Nanobody design against a bacterial PIN family toxin

The target is a putative toxin-antitoxin system toxin component of the PIN family, from bacteria.

Target sequence: MKIVLDTNVLISSILIEGSITDIALTKAEKYHDILCSDKIYGELVKALMLPKFDKYISRYRRKKFMESFENRATFVKVEEVINACRDPKDNMFLELAVSAKADLIITGDKDLLELNPFRGTQIISPKEFIEQI

Starting nanobody, numbered sequentially along the chain: QVQLQESGGGLVQAGGSLRLSCAASGSVSSILSAGWYRQAPGKQRELVAHSGILGSLKYADSVKGRFTISRDNAKNTVYLQMNSLKPEDTAVYYCNAKVYLRDGYSRHYWGQGTQVTVSS

In silico complex, binder last:
Amino acid sequence: MKIVLDTNVLISSILIEGSITDIALTKAEKYHDILCSDKIYGELVKALMLPKFDKYISRYRRKKFMESFENRATFVKVEEVINACRDPKDNMFLELAVSAKADLIITGDKDLLELNPFRGTQIISPKEFIEQI
Amino acid sequence: QVQLQESGGGLVQAGGSLRLSCAASGSVSSILSAGWYRQAPGKQRELVAHSGILGSLKYADSVKGRFTISRDNAKNTVYLQMNSLKPEDTAVYYCNAKVYLRDGYSRHYWGQGTQVTVSS
Repeated sequence: MKIVLDTNVLISSILIEGSITDIALTKAEKYHDILCSDKIYGELVKALMLPKFDKYISRYRRKKFMESFENRATFVKVEEVINACRDPKDNMFLELAVSAKADLIITGDKDLLELNPFRGTQIISPKEFIEQI
Repeated sequence: QVQLQESGGGLVQAGGSLRLSCAASGSVSSILSAGWYRQAPGKQRELVAHSGILGSLKYADSVKGRFTISRDNAKNTVYLQMNSLKPEDTAVYYCNAKVYLRDGYSRHYWGQGTQVTVSS
């Protein structure tokens, strides 16, 4: 399946080994096609490299995660403009999903989850993804 | 289809310099990221230099300060400037690039390799 991961799911997955988000990411990497866009990748790098994470995860490990993700993800040029989210930063996940005809968006964000389904894309939690996909 | 073509390899004396080029042709819209890898006989392929999506640069410890990766996005070409070459740099050098195809999706490609031989 073609899958879009919320940046918070990605950040959470590296913070806690064995977490629901870590398990979800591992499953997505092993069995599915993870999609990304230039905009999402830029925001992910910016967020993950914030100094507040220095005391939890070394910069080396965060850089290695970003390198692995960059290598493994399929990047898609986004041509859609969508203004559906309360937080305008979250529109980029919908824009990617519509542009690529993604099967899933995986997120814990209630505002995104409430938009399920969005133009043929299902929006589900990491727990639902692990249990039902 | 996309092809990556390496050039600029050859025989050089220790202490010399070479510049490798990797040109992407075919259904390429742009280069997203690229790297140079090398493989010596009997050894595993190793990363030499990588230029990431946001311009981050990474070098193998053995080449830091001697090798420089760069890109010319207008020409869809990646370069490796190799200075102060040593016999242990002898290997086949491969280009790898993740490119946007004209359909808007990215895909990885490998070049065929170019031989670099550094004599003592």

All structures and effects described here are computed predictions, and none has been confirmed by experiment.

The first step is L54I, which the model suggests has essentially no effect on binding. The binder's Leu54, in CDR2, rests against the target's Tyr41 and Val45, and isoleucine reaches the same residues. The two side chains are equally large and similarly hydrophobic, so this patch seems indifferent to where the branch falls. The starting sequence remains the working design.

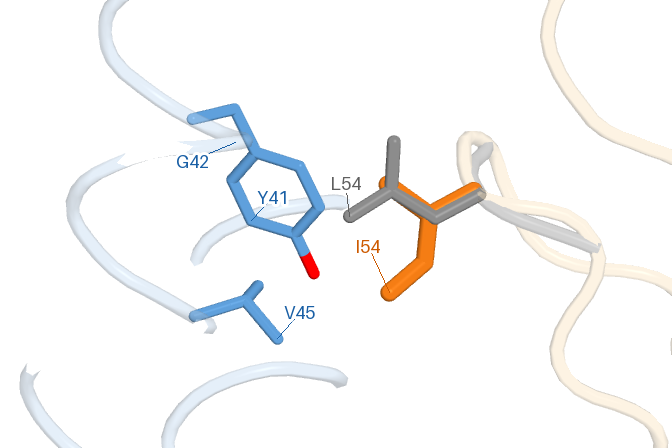
L54I beside the target's Tyr41 and Val45, with the old side chain in gray, the new one in orange and target residues in blue. Only one of the repeated predictions is pictured each time, with dashes for its possible hydrogen bonds; the discussion ignores those that don't recur across predictions.

The S33H/G52K/I53V/L54I variant is thought to leave the binder far less able to bind, and is dropped. No reliable bound arrangement emerges. In the working design, Ser33 of CDR1 and Gly52 of CDR2 only graze the target's Glu70, while Ile53 lies against Tyr41, Glu70 and Phe75. L54I is harmless alone, so the larger side chains at 33 and 52 or the shorter one at 53 are likelier causes.

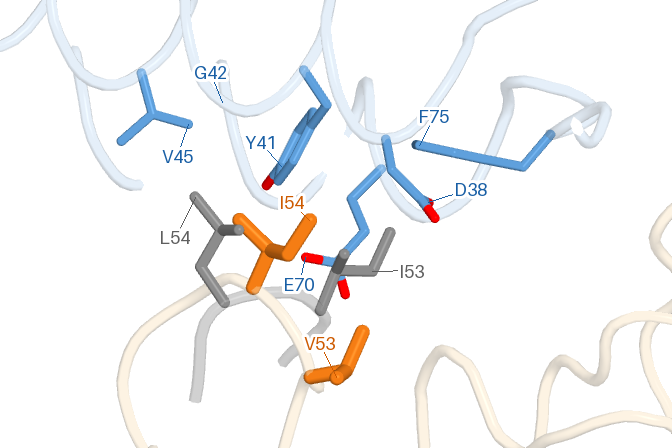
L54I and I53V, superimposed on the working design's pose, near the target's Tyr41, Val45, Glu70 and Phe75.

In the computational screen, L32Y/I53V/Y100S/Y105F is predicted to weaken binding, and it is not kept. The binder's Tyr32 adds the target's Asp38 to leucine's contact with Phe75, and Val53 keeps the contacts of isoleucine. In CDR3, Phe105 gains Thr74 but gives up a hydrogen bond to the Ala100 backbone. The most visible loss is at binder position 100, where tyrosine hydrogen bonds to Asp38 and covers Asp38, Phe75, Val76 and Lys77, while serine makes no lasting contact. That may explain the decline, though the mutations are not separated here.

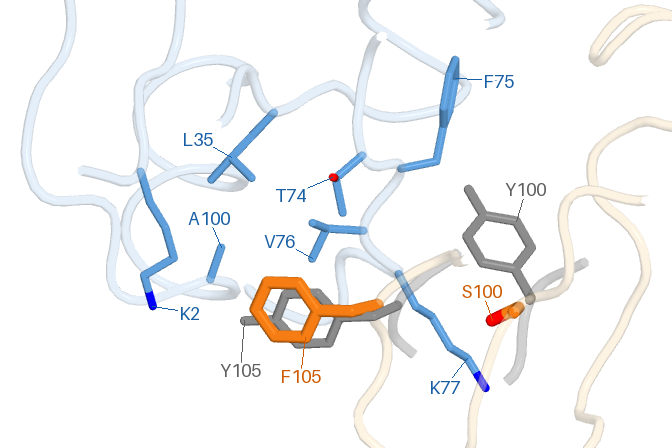
Y105F and Y100S with the target's Thr74, Phe75, Val76, Lys77 and Ala100.

Under H50A, interaction with the target is expected to be disfavoured. His50, in the binder's CDR2, only brushes the target's Glu70, and alanine loses even that. So faint a contact hardly explains the result, although the ring may help support the neighbouring loops. His50 stays.

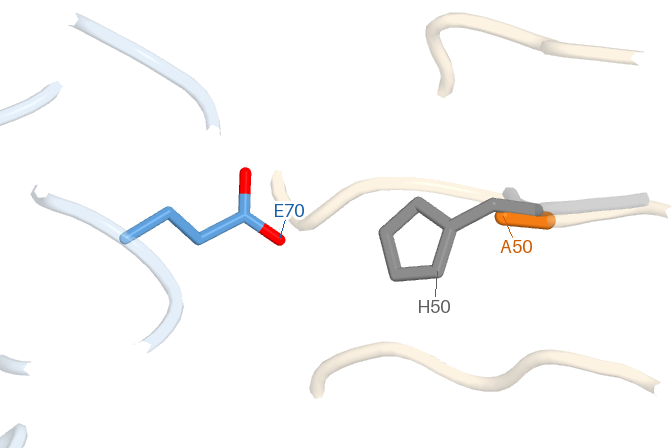
H50A next to the target's Glu70.

If you make Y105F alone, predicted binding goes up. The binder's Tyr105 sits against the target's Val76 and Ala100 and hydrogen bonds to the Ala100 backbone. Phenylalanine cannot form that bond, but keeps the nonpolar contacts and adds Thr74. Elsewhere, the binder's Tyr100 stops lying against Asp38 while still hydrogen bonding to it. The site appears to suit a plain hydrophobic ring, perhaps because the hydroxyl's bond does not repay the cost of leaving water. Y105F enters the working design.

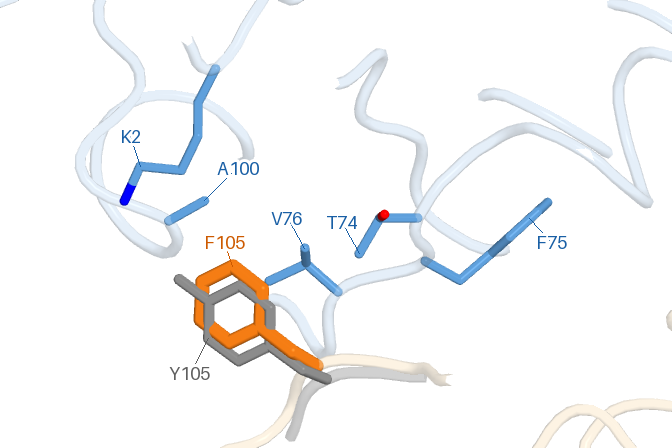
Y105F among the target's Thr74, Val76 and Ala100.

From what the model says, S29D/S33G/S56G/F105Y likely diminishes binding. In CDR1, Asp29 turns serine's hydrogen bond with the target's Lys77 into a salt bridge, and Gly33 loses a marginal contact with Glu70. Binder position 56 has no persistent contact either way. Tyr105 restores its former contacts, dropping Thr74, and Tyr100 settles back against Asp38. Undoing the previous gain probably contributes, and the new glycines may loosen their loops. The working design is unchanged.

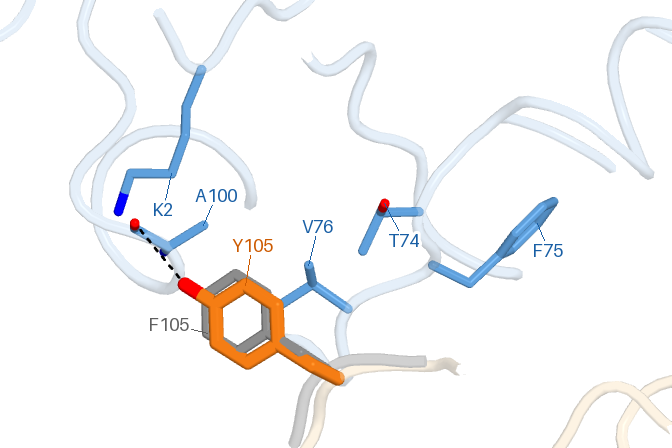
F105Y with the target's Thr74, Val76 and Ala100.

The L32Y variant is thought to make the binder much less able to bind. Like the leucine it replaces in CDR1, Tyr32 touches the target's Phe75, and it adds a hydrogen bond to Asp38, while the binder's Leu54 slips off Val45. The contacts alone do not account for so large a drop. One possibility is that the ring crowds a region already occupied by the binder's Tyr100. The mutation is discarded.

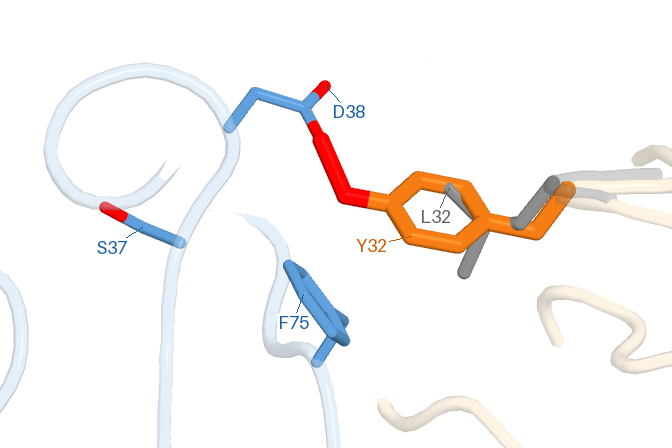
L32Y near the target's Asp38 and Phe75.

The screen predicts that Y100N greatly weakens binding, and the model no longer places the binder with any confidence. Tyr100 of CDR3 hydrogen bonds to the target's Asp38 and spreads across Phe75, Val76 and Lys77. Asparagine can also form hydrogen bonds, but it is shorter and has no broad nonpolar face, which suggests that the size of the ring matters. Tyr100 is retained.

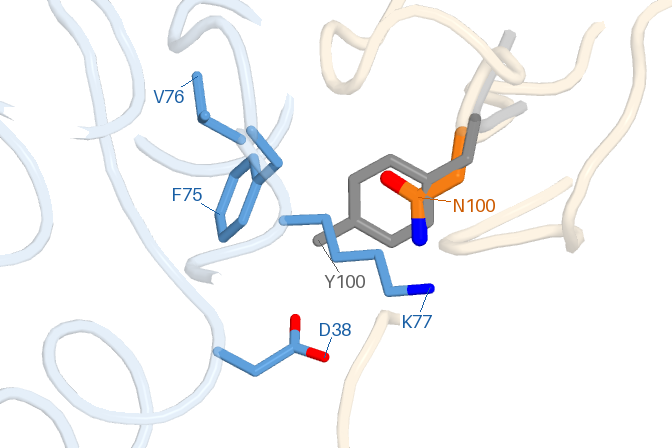
Y100N with the target's Asp38, Phe75, Val76 and Lys77.

With S30N/L32D/G104A/F105V, the modelled interaction is strongly disfavoured, and no dependable complex forms. The binder's Ser30 is only at the fringe of the target's Lys77, but the other changes are more intrusive. Asp32 would bring a charge beside the target's Phe75 and Asp38, Ala104 adds a methyl where the backbone pairs with that of Lys77, and Val105 shrinks the group resting on Thr74, Val76 and Ala100. Any of these could be responsible, and none is carried forward.

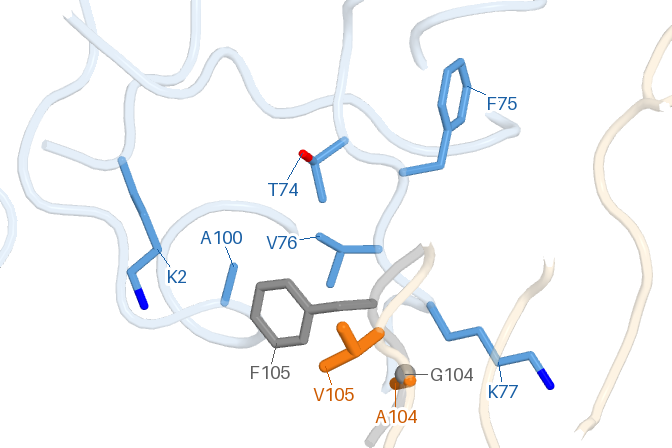
F105V and G104A, overlaid on the working design's pose, with the target's Thr74, Val76, Lys77 and Ala100.

Make L32A, and computed binding rises. The binder's Leu32 touches the target's Phe75, whereas alanine has no stable contact, and Leu54 also leaves Val45. Lost contacts do not explain a gain, but together with the tyrosine result this suggests that bulk at position 32 hinders the fit. Since Leu54 leaves Val45 in both cases, that contact is unlikely to decide the outcome. L32A joins Y105F in the working design.

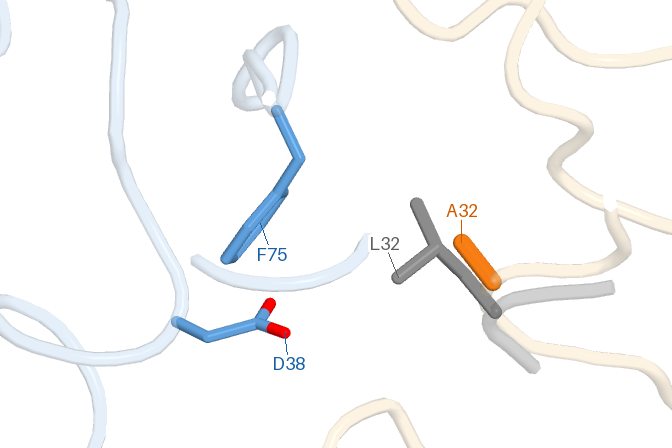
L32A beside the target's Asp38 and Phe75.

According to the model, S30D/S33R/G104E/F105Y likely diminishes binding sharply. The variant has no trustworthy placement on the target and is set aside. The binder's Asp30 and Arg33 might seem to complement the target's nearby Lys77 and Glu70, but matching charges is not enough here. Glu104 may disturb the backbone pairing that glycine makes with Lys77, and Tyr105 brings back the less favoured ring. Their shares of the loss are unknown.

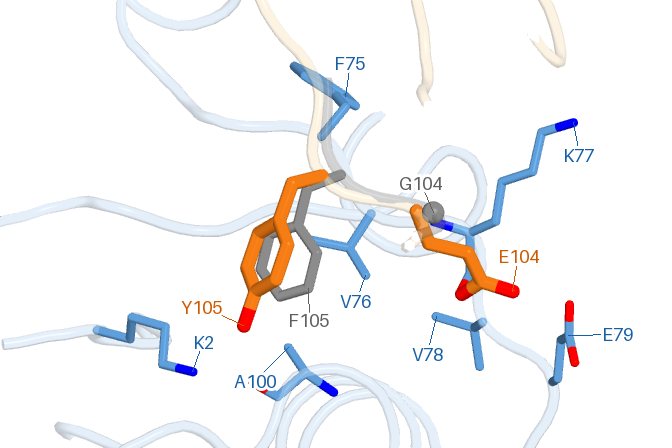
F105Y and G104E, laid onto the working design's pose, near the target's Val76, Lys77 and Ala100.

The S30R/Y100E/G104V/S106A variant is also thought to be far less able to bind, with no credible bound structure. Arg30 would put a positive charge near the target's Lys77, and Glu100 replaces the aromatic ring with a negative charge near Asp38. Val104 may strain the backbone pairing with Lys77, while Ala106 lacks the hydroxyl that the binder's Ser106 offers to the Phe75 backbone. With so much of CDR3 altered, no single cause can be assigned. The working design stands.

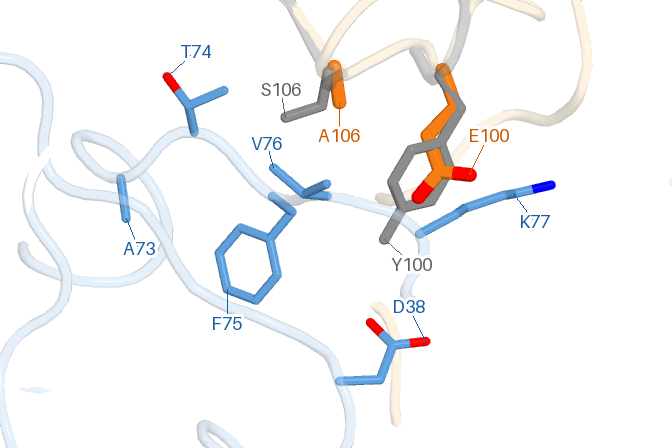
Y100E and S106A, superimposed on the working design's pose, with the target's Asp38, Phe75, Val76 and Lys77.

In the screen, S29D is predicted to leave binding about unchanged. The binder's Ser29 has no consistent contact in the current working design, and aspartate forms a salt bridge with the target's Lys77. Charge pairs exposed to water often gain little over the separately hydrated groups, which may be the case here. The mutation is not adopted at this step.

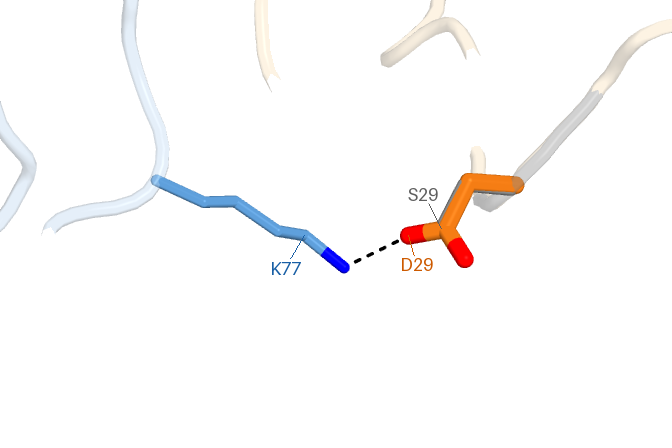
S29D and the target's Lys77.

Under S29D/S33T/D103N/H108N, the interaction is predicted to be favoured. Asp29 again pairs with the target's Lys77. Thr33 rests against Glu70, which serine only grazed, and the binder's His50 gains a hydrogen bond to that same glutamate. In CDR3, Asn108 preserves histidine's hydrogen bonds to the side chain and backbone of the target's Asn71, and Asn103 removes a negative charge at a position with no settled contact. Since S29D alone is neutral, the gain probably involves the other mutations, with the closer fit around Glu70 one candidate. All four enter the working design.

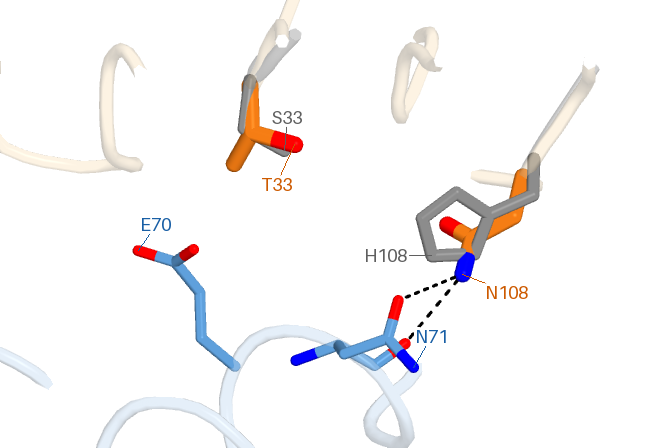
H108N and S33T with the target's Glu70 and Asn71.

If you make L54P, predicted binding goes down. The binder's Leu54 lies against the target's Tyr41, which proline scarcely reaches, and neighbouring Ile53 loses its packing against Glu70. Proline is shorter and constrains the backbone, so it may both uncover Tyr41 and reshape CDR2. Isoleucine, tolerated earlier, has neither drawback. Leu54 stays.

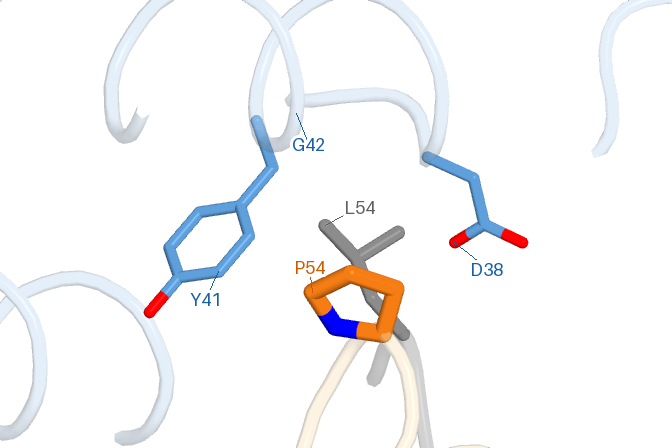
L54P next to the target's Tyr41.

The model indicates that I53G likely diminishes binding by a large margin. Glycine keeps the backbone hydrogen bond to the target's Glu70 but loses all of isoleucine's packing against Tyr41, Glu70 and Phe75. The effect spreads, as the binder's Asp29 and Ser30 lose their bonds to Lys77 and His50 loses its bond to Glu70, although Leu54 regains Val45. The Ile53 side chain thus appears to seat the wider interface, and it is kept.

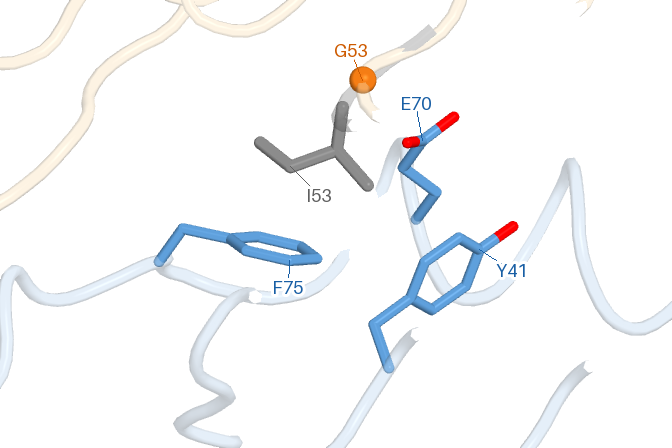
I53G among the target's Tyr41, Glu70 and Phe75.

The S30N/H50Q/G52K/L54Q variant is expected to leave the binder much less able to bind, and the model finds no convincing way to dock it. The mutations replace the binder's Ser30 and His50, which hydrogen bond to the target's Lys77 and Glu70 respectively, and put a polar group where Leu54 meets Tyr41. Both variants carrying Lys52 lack a reliable structure, hinting at little room there, but that mutation is never tested alone. None of these changes is kept.

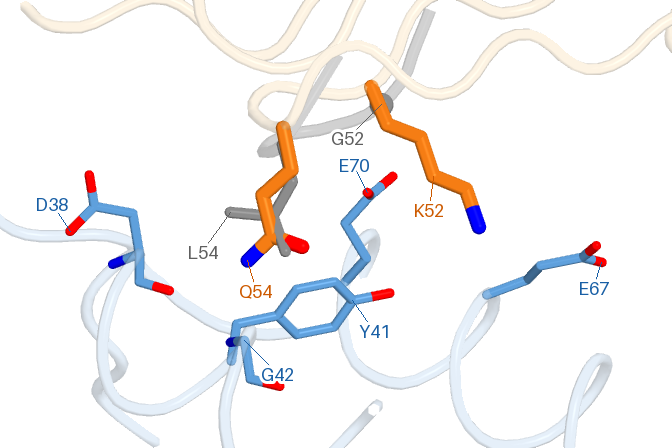
L54Q and G52K, overlaid on the working design's pose, near the target's Tyr41, Glu67 and Glu70.

Screened in the current working design, Y100N is again predicted to weaken binding severely, leaving the binder's placement uncertain. By now the binder's Tyr100 no longer hydrogen bonds to the target's Asp38, but still covers Phe75, Val76 and Lys77. That it remains so sensitive suggests its value lies mainly in the packing of its ring. Tyr100 stays.

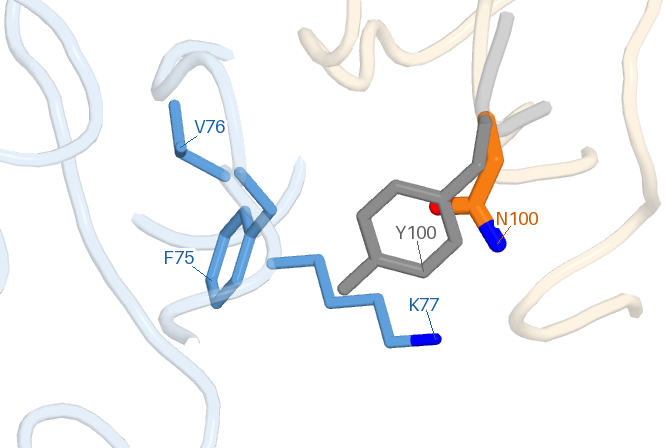
Y100N with the target's Phe75, Val76 and Lys77.

The best design overall carries S29D/L32A/S33T/D103N/Y105F/H108N. It is predicted to bind far better than the starting nanobody, and its interface is modelled with confidence.

Final sequence: QVQLQESGGGLVQAGGSLRLSCAASGSVDSIATAGWYRQAPGKQRELVAHSGILGSLKYADSVKGRFTISRDNAKNTVYLQMNSLKPEDTAVYYCNAKVYLRNGFSRNYWGQGTQVTVSS

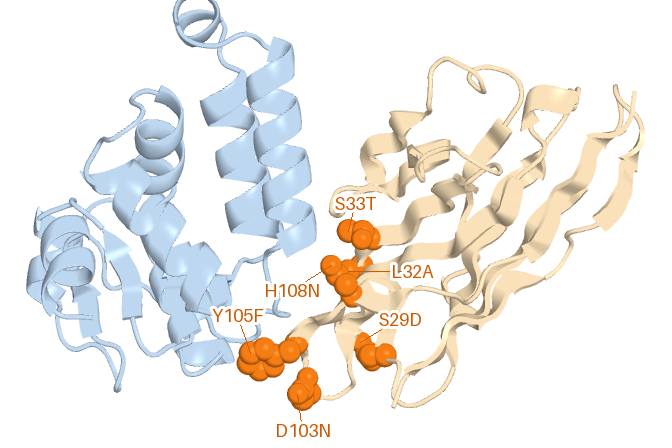
The final complex, with the target in pale blue, the binder in pale orange and side chains that differ from the start as orange spheres.

The predictions favour a binder that covers the target's loop from Thr74 to Lys77, and the nearby helical Tyr41, with hydrophobic side chains. Binder position 100 is best served by tyrosine's large ring, and 105 by phenylalanine against Thr74, Val76 and Ala100. Position 53 needs a nonpolar side chain such as isoleucine to span Tyr41, Glu70 and Phe75, and 54 accepts leucine or isoleucine. At 32, the small alanine does best.

Polar contacts surround this core in the preferred model. The binder's Gly104 and Ser106 pair with the backbone of the target's Lys77 and Phe75, Lys98 bonds to the backbone at Glu70, Asn71 and Ala73, and Lys58 forms a salt bridge with Glu67. His50 and Thr33 meet Glu70, and Asn108 bonds to Asn71. Of these positions, only 50 is tested alone, where histidine outperforms alanine.

The predictions argue against tyrosine at 32, small polar residues at 100, glycine at 53 and proline at 54. Replacing Gly52 or Gly104 also looks risky, though that evidence comes only from combined mutations. An extra hydrogen bond or salt bridge, as at 29, 32 or 105, does not by itself improve predicted binding, so a close hydrophobic fit without crowding takes priority.